# Changes to a minibinder against an LptE-family protein

The target is the outer-membrane component (LptE family) of the lipooligosaccharide transport system from Campylobacterales.

Target sequence: MRFWILVFIAMLVTGCGYKPSSKIAESVLGNLIYVEVTINVEDPKNSVLIKDALKEVFISRLGRNIVPIEDAETKVYASLGSVSFPAIMHKDGFSVAYRANVTLNIKTVYSSGKQEHISTTGSYDFFVKTNNVITDTERFDAIKSASFDALDEYVATLSMRGLQ

Starting binder: SIYNFKYNMANSEEQDEKLNLLLDMFDAYYEFEEKAGGVPEEFKKKYQKLLKDFDNGIELEEAKKKVEDFIKELKEELKKQ

Predicted structure:
């Protein structure tokens, strides 16, 4: 009798997930995922920077599972909703630190045909090398970091809905 | 006026090349418009056709040829201005 209770409790403990972030995404999206990112190409310099940042974010989190659309069980359609860089710290009247805010709008289409629309916002606080100036490198790193935060929130949101 | 490029992550190298072609085309078109004070209707029509070709999934090698030819024609016409 009491032996079976201990076995049952051990099974419950093994259900608490210590999963790498890429394994968490695979558990909610499957392992055959099509990813399409919509890029606004109004400004050539800014468009390439945003494309490179989002590419690194999606490849880092999903890259092992990305397949052509005809092979995918899950389709992910992402777009950049907004990017902002408010100053968050001043010294002697100069801006010395900023917060990058990135909103991702993501439509998820499952093999069942079920669709979900999720909007997430990630943030990243950073100091600048030159007061009042955000360099292209600083902007890229900040967009990338905030986008990682936003994408991780998307995966977490899907994981929470999957437990319900 | 805003163009939205759909980046296919499964084919990132080809998509990077297509995006770069599109951006090069925009740069050449805007340079012409700025320096010449406008773009002749012939070139406006070619530009819009190329945008439509990209929307319709133009093959990379065809896109390279059309964009490179278009940019060359723009630069030659700009010299006449």
């Amino acid at each position: 009798m009491r032996f079976w209770i201990l076995v049952f409790i051990a099974m419950l403990v093994t259900g608490c997930g210590y999963k790498p972030s890429s394994k968490i995404a695979e558990s909610v999206l499957g392992n055959l995922i099509y990813v399409e990112v919509t890029i606004n190409v109004e400004d050539p310099k800014n468009s390439v920077l945003i494309k490179d940042a989002l590419k690194e974010v999606f490849i880092s989190r999903l890259g092992r599972n990305i397949v052509p659309i005809e092979d995918a069980e899950t389709k992910v359609y992402a777009s950049l909703g907004s990017v902002s860089f408010p100053a968050i710290m001043h010294k002697d009247g100069f801006s010395v630190a900023y917060r990058a805010n990135v909103t991702l709008n993501i439509k998820t289409v499952y093999s069942s045909g079920k669709q979900e629309h999720i909007s997430t916002t990630g943030s990243y606080d950073f100091f600048v090398k030159t007061n009042n100036v955000i360099t292209d490198t600083e902007r890229f790193d900040a967009i990338k970091s905030a986008s990682f935060d936003a994408l991780d929130e998307y995966v977490a949101t899907l994981s929470m809905r999957g437990l319900q | 006026s805003i163009y939205n490029f759909k980046y296919n992550m499964a084919n990132s190298e080809e998509q990077d090349e297509k995006l770069n072609l599109l951006l090069d085309m925009f740069d050449a078109y805007y340079e012409f418009e700025e320096k010449a004070g406008g773009v002749p209707e012939e070139f406006k029509k070619k530009y819009q056709k190329l945008l439509k070709d990209f929307d319709n999934g133009i093959e990379l090698e065809e896109a390279k040829k059309k964009v490179e030819d278009f940019i060359k024609e723009l630069k030659e016409e700009l010299k006449k201005q």

All structures and binding outcomes here are computed predictions, not measurements.

## Glu7, Val10, Trp26 and Tyr27

With glutamate in place of binder Tyr7, valine for Ala10, tryptophan for Phe26 and tyrosine for Asp27, predicted binding weakens sharply. The variant cannot be placed reliably. In the parent, the starting design, Tyr7 lies against target Val37, Ile39 and Lys51, a largely nonpolar patch that may suit glutamate poorly, though any of the changes could be responsible.

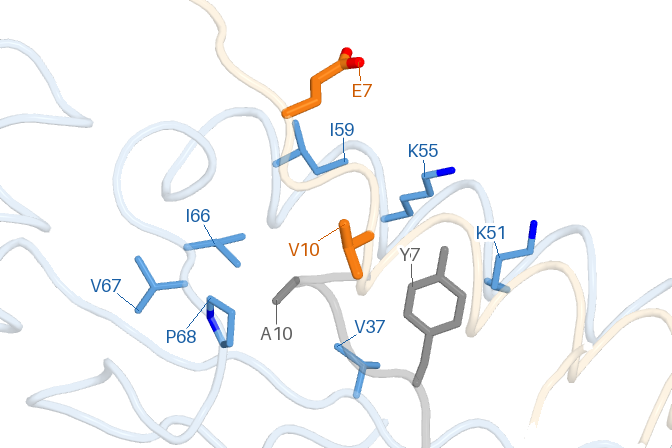
Glu7 and Val10 overlaid on the parent's pose near target Val37 and Val67, with old side chains gray, new ones orange and target residues blue. Only one of the repeated predictions is pictured each time, with dashes for its possible hydrogen bonds; the text goes by what most predictions agree on, which may be fewer bonds.

## Phenylalanine in place of Tyr7

Consider phenylalanine in place of binder Tyr7. Predicted affinity falls far below the parent's, and the pose becomes uncertain. Only a hydroxyl is removed, so the ring alone appears insufficient. A polar tip may suit the neighborhood of target Lys51, but the parent's hydrogen bond to target Val37 uses the backbone and does not explain the loss.

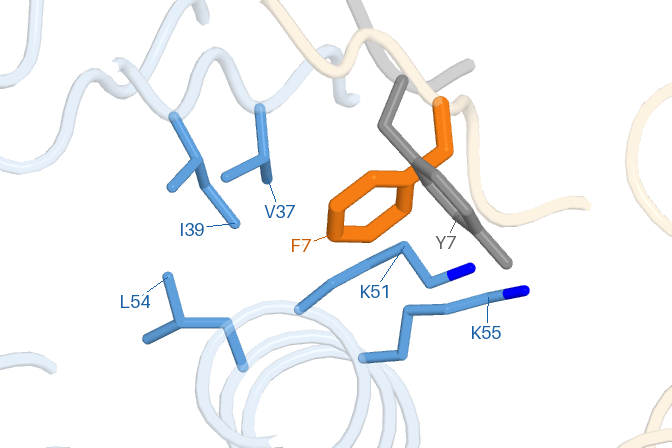
Phe7 with target Val37, Ile39 and Lys51.

## Leucine in place of Phe5

Leucine in place of binder Phe5 greatly reduces predicted target engagement, leaving no dependable pose. Phe5 sits in the binder's strand and hydrogen-bonds, backbone to backbone, with target Ile39. Leucine could make the same bond, so the ring may help hold the strand in position.

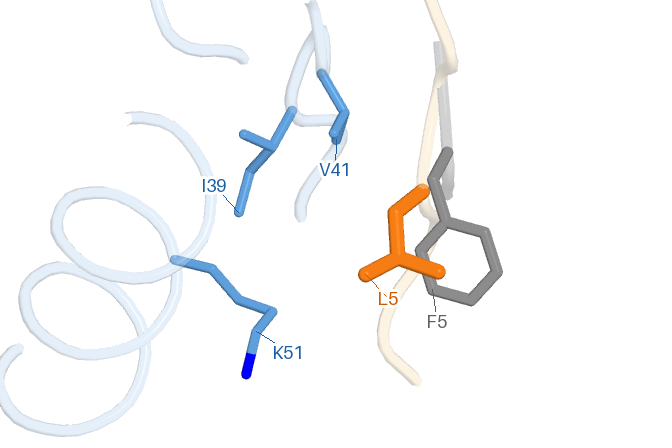
Leu5 with target Ile39 and Val41.

## Tyrosine in place of Asn4

With tyrosine in place of binder Asn4, the variant is predicted to bind better. Asparagine touches target Thr38 and hydrogen-bonds to target Asn40. Tyrosine gives up that bond and rests against both, plausibly covering more of the target strand, while binder Phe26 gains contact with target Pro44. This variant becomes the parent.

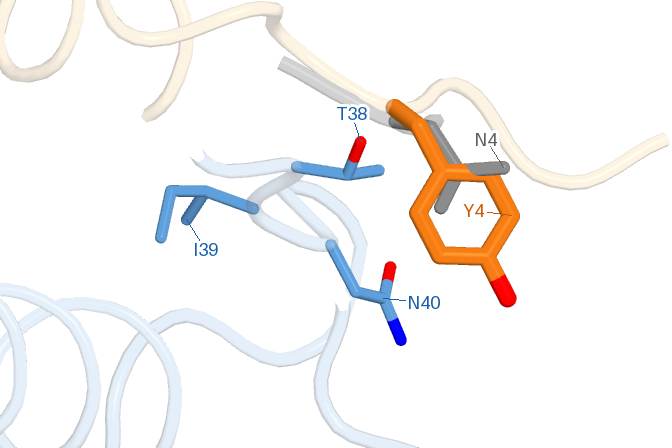
Tyr4 with target Thr38 and Asn40.

## Histidine in place of Tyr47

Histidine in place of binder Tyr47, in the second helix, is predicted to favor binding and is carried forward. Tyrosine only grazes target Glu42, and histidine makes no lasting target contact. The benefit seems indirect: binder Tyr30 and the backbone of Tyr3 gain hydrogen bonds to target Glu42, while binder Phe26 trades target Pro44 for Val41.

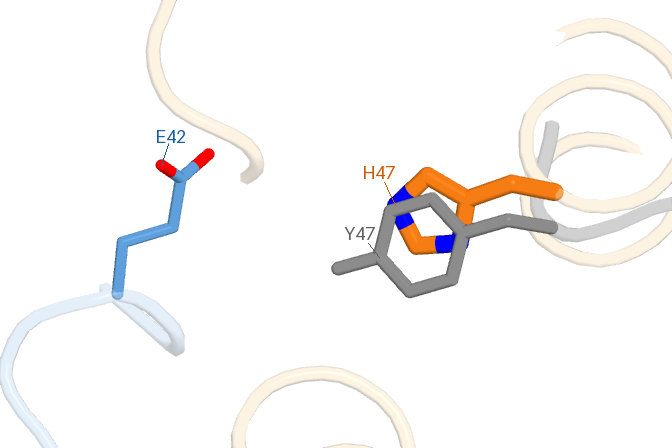
His47 with target Glu42.

## Phe7, Val10, Tyr22 and Ile23

With phenylalanine in place of binder Tyr7, valine for Ala10, tyrosine for Leu22 and isoleucine for Leu23, predicted binding drops steeply. No trustworthy pose emerges. Both leucines meet target Val41 in the parent, and replacing them may disturb that nonpolar fit. However, Phe7 is already damaging alone, so the other changes cannot be judged.

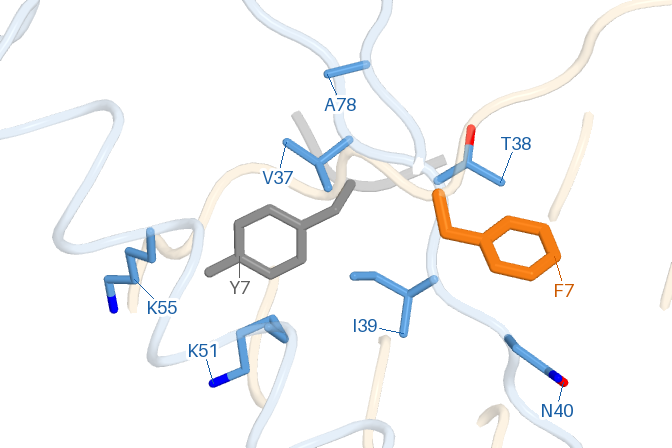
Phe7 overlaid on the parent's pose near target Val37, Lys51 and Lys55.

## Glu12, Met19, Leu26 and Ile50

Consider glutamate in place of binder Ser12, methionine for Leu19, leucine for Phe26 and isoleucine for Leu50. Predicted affinity rises, and this variant becomes the parent.

Where serine merely brushes target Lys55, the longer Glu12 lies against it and target Ile59, bringing negative charge near the lysine. Flexible Met19 retains target Ile39 and Lys51 and adds Ser47. Leu26 keeps target Val41 but leaves Glu42, and position 50 has no lasting target contact either way.

Elsewhere, binder Tyr7 reaches target Lys55 and binder Asp27 meets target Pro44. Binder Tyr30 now bonds to the backbone of target Glu42, while binder Ile2 loses its contact and Tyr3 its hydrogen bond with that residue. No single change can take the credit.

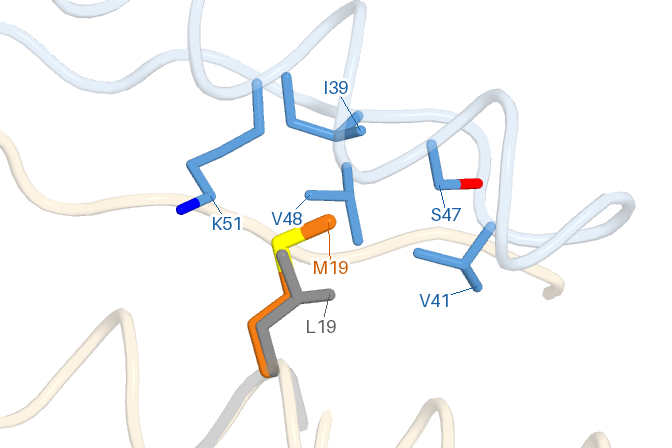
Met19 with target Ile39, Ser47 and Lys51.

## Ile5, Trp8, Val9 and Trp16

Isoleucine in place of binder Phe5, tryptophan for Asn8, valine for Met9 and tryptophan for Asp16 together greatly reduce predicted engagement. The binder's placement is unresolved. Tryptophan cannot reproduce Asp16's salt bridges to target Lys51 and Lys55, and valine is probably too short to span Met9's site among target Val35, Val37, Lys55, Phe58 and Ile66. The individual costs are unknown.

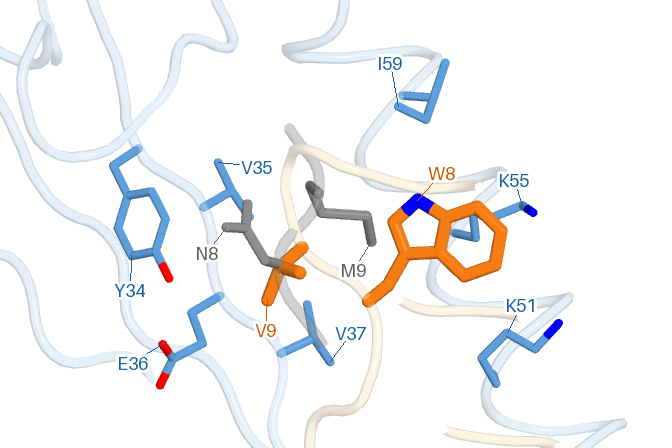
Val9 and Trp8 overlaid on the parent's pose near target Tyr34, Val35 and Val37.

## Gln4, Glu9, Ala22 and Ile26

With glutamine in place of binder Tyr4, glutamate for Met9, alanine for Leu22 and isoleucine for Leu26, the variant is predicted to be severely impaired. It finds no convincing pose. Putting a charge into Met9's largely hydrophobic site is a plausible cause, but the variant also removes the ring over target Thr38 and Asn40 and alters the side chains beside target Val41.

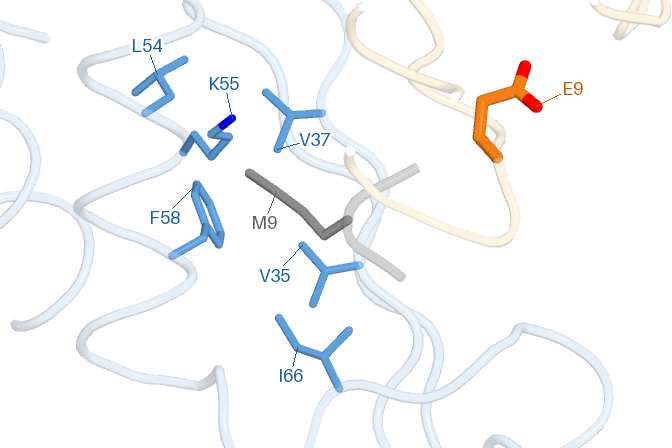
Glu9 overlaid on the parent's pose near target Val35, Phe58 and Ile66.

## Glutamate in place of Asp27

Glutamate in place of binder Asp27 is about neutral for predicted binding. Both acids, in the first helix, touch target Pro44, and the extra length adds no new partner. The parent keeps aspartate.

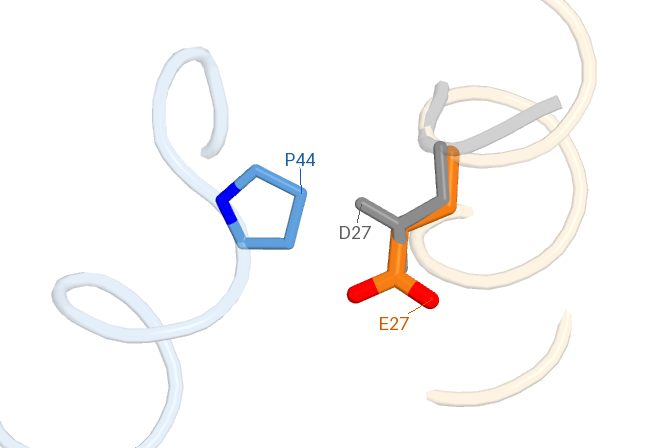
Glu27 with target Pro44.

## Asparagine in place of Lys6

With asparagine in place of binder Lys6, predicted binding weakens greatly, and the pose is no longer credible. Lysine lies along target Glu36. No salt bridge is evident, but its length and positive charge probably complement that acid better than a short, neutral amide does.

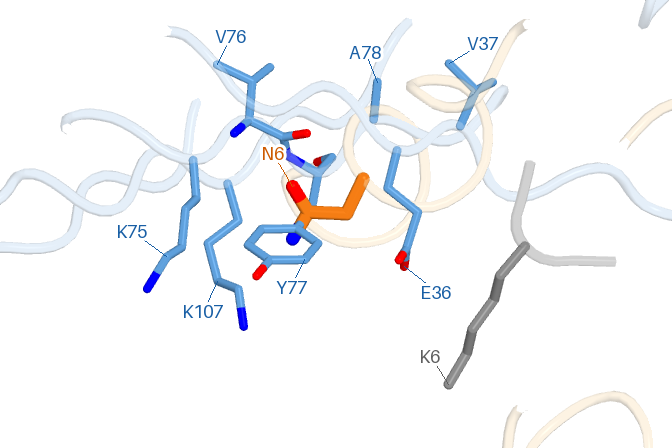
Asn6 overlaid on the parent's pose near target Glu36 and Val37.

## Arginine in place of Met19

Consider arginine in place of binder Met19. Predicted affinity is much lower, and the binder shifts. Methionine fits against target Ile39, Ser47 and Lys51, whereas arginine hydrogen-bonds to the backbone of target Ile66. Binder Leu23 and Asp24 find target Arg64, but binder Met9 loses target Val37, and binder Glu12 loses target Lys55 and Ile59. A positive charge may be unwelcome in the partly nonpolar site beside target Lys51.

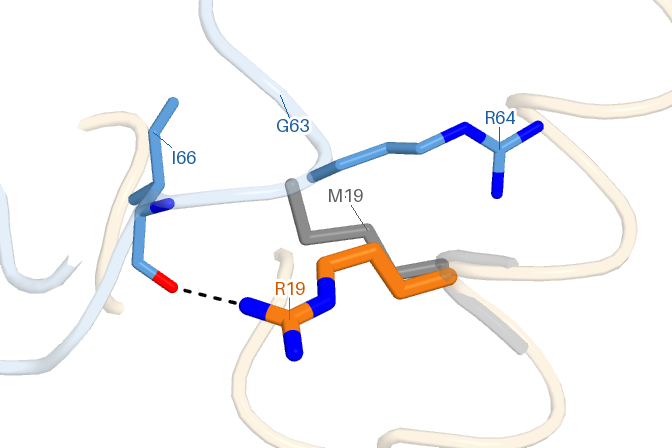
Arg19 with target Gly63, Arg64 and Ile66, the parent overlaid on the variant's pose.

## Methionine in place of Phe5

Methionine in place of binder Phe5 sharply reduces predicted engagement. The backbone bond to target Ile39 survives and binder Met19 gains target Val48, but binder Asp27 and Tyr30 lose target Pro44, and Tyr30's bond to target Glu42 disappears. Taken with the leucine result, this suggests that the ring supports the arrangement of strand and helix in a way these aliphatic chains do not.

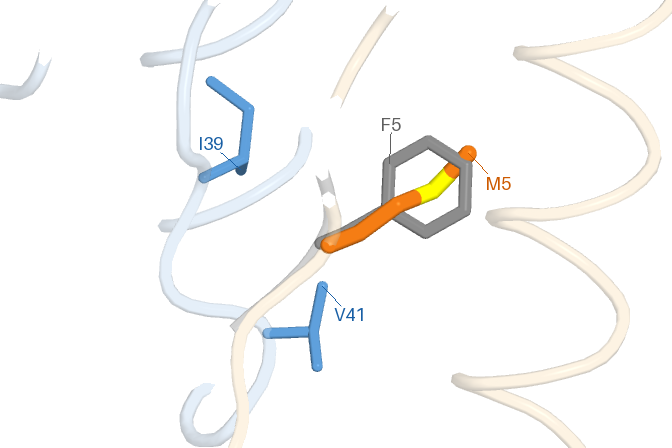
Met5 with target Ile39 and Val41.

## Isoleucine in place of Tyr4

With isoleucine in place of binder Tyr4, predicted binding is essentially unchanged. Isoleucine keeps target Thr38 but loses Asn40, so a bulky, strand-favoring side chain over the threonine may be enough. The parent retains tyrosine.

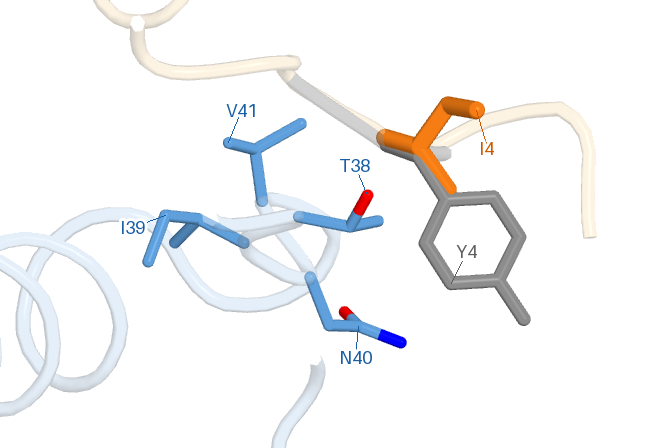
Ile4 with target Thr38 and Asn40.

## Glycine in place of Ala10

Glycine in place of binder Ala10 is predicted to be strongly unfavorable for binding. This loop residue loses its contacts with target Val67 and Pro68, and the pose moves, costing contacts with target Glu42 and Pro44 too. Alanine's methyl group probably both anchors the loop and limits its flexibility.

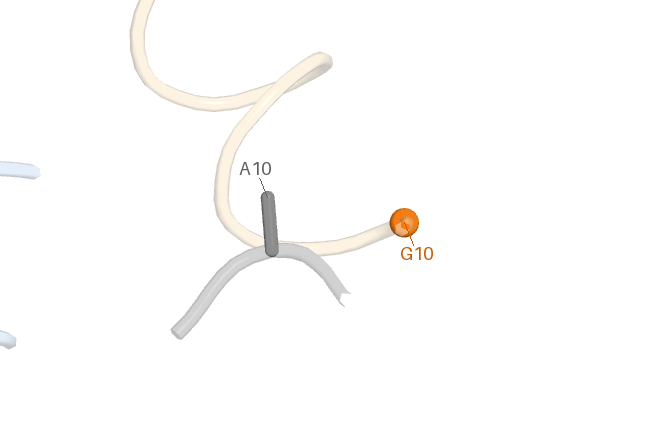
Gly10, with the parent overlaid on the variant's pose and no target residue near enough to draw.

## Leu5, Glu16, Asn27 and Met30

With leucine in place of binder Phe5, glutamate for Asp16, asparagine for Asp27 and methionine for Tyr30, predicted binding falls steeply. The pose is indeterminate. Methionine lacks the hydroxyl that lets Tyr30 bond to the backbone of target Glu42, but Leu5 is harmful by itself and could account for the result.

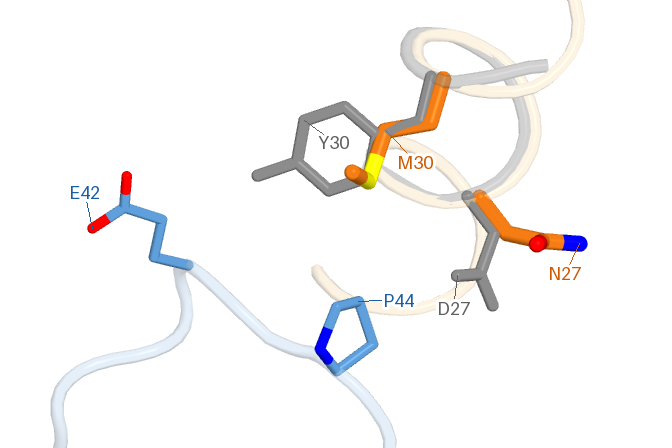
Met30 and Asn27 overlaid on the parent's pose near target Glu42 and Pro44.

## Tyrosine in place of Asn8

Consider tyrosine in place of binder Asn8, at the end of the strand. Predicted affinity is far lower, so asparagine stays. Both residues touch target Tyr34, yet the variant adopts a different pose. That shared contact does not explain the loss, though the larger ring may not fit the original arrangement.

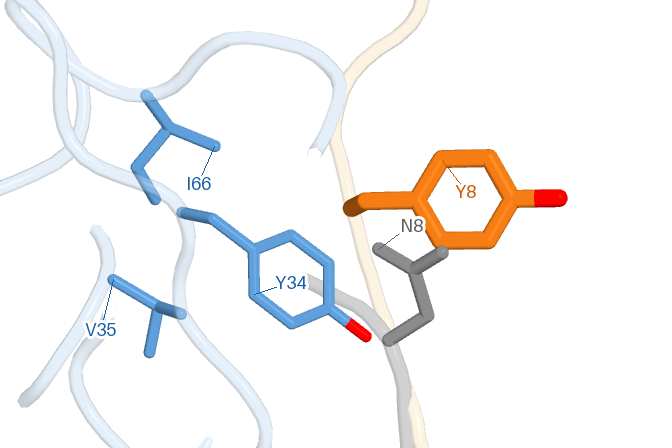
Tyr8 with target Tyr34, Val35 and Ile66.

## What the target wants from a binder

The best design carries Tyr4, Glu12, Met19, Leu26, His47 and Ile50. It is predicted to bind far better than the starting design, with a confidently modelled interface.

Best design: SIYYFKYNMANEEEQDEKMNLLLDMLDAYYEFEEKAGGVPEEFKKKHQKILKDFDNGIELEEAKKKVEDFIKELKEELKKQ

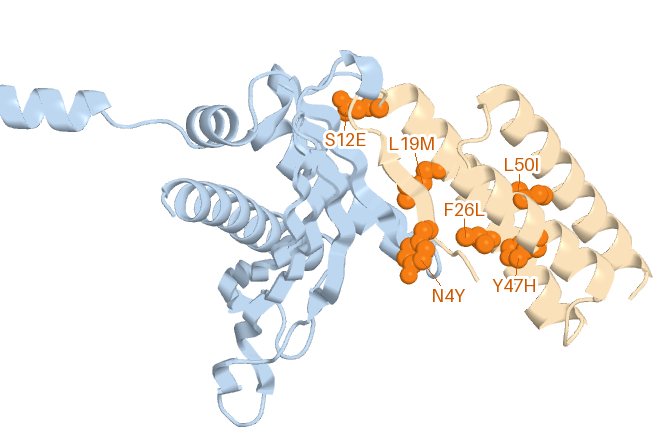
The whole complex, with the target pale blue, the binder pale orange and side chains that differ from the start as orange spheres.

The predictions favor backbone pairing of binder residues 3, 5, 7 and 9 with target Val41, Ile39, Val37 and Val35, respectively. Side chains matter along this stretch too. The binder does best with a bulky residue at 4 over target Thr38, phenylalanine at 5, lysine at 6 beside target Glu36, tyrosine at 7, compact asparagine at 8 and alanine at 10 against target Val67 and Pro68. Binder Met9 fills a hydrophobic site, although it is never changed alone.

On the binder's first helix, the favored design sets Glu12 and Asp16 near the target's lysines, uncharged Met19 against target Ile39, leucines 23 and 26 over target Val41, and Tyr30 at the target's Glu42 loop. These preferences rest mostly on contacts and grouped changes. Either acid serves at binder position 27, and histidine is preferred to tyrosine at 47.

The predictions argue against removing the binder's ring at 5 or hydroxyl at 7, and against asparagine at 6, tyrosine at 8, glycine at 10 or arginine at 19.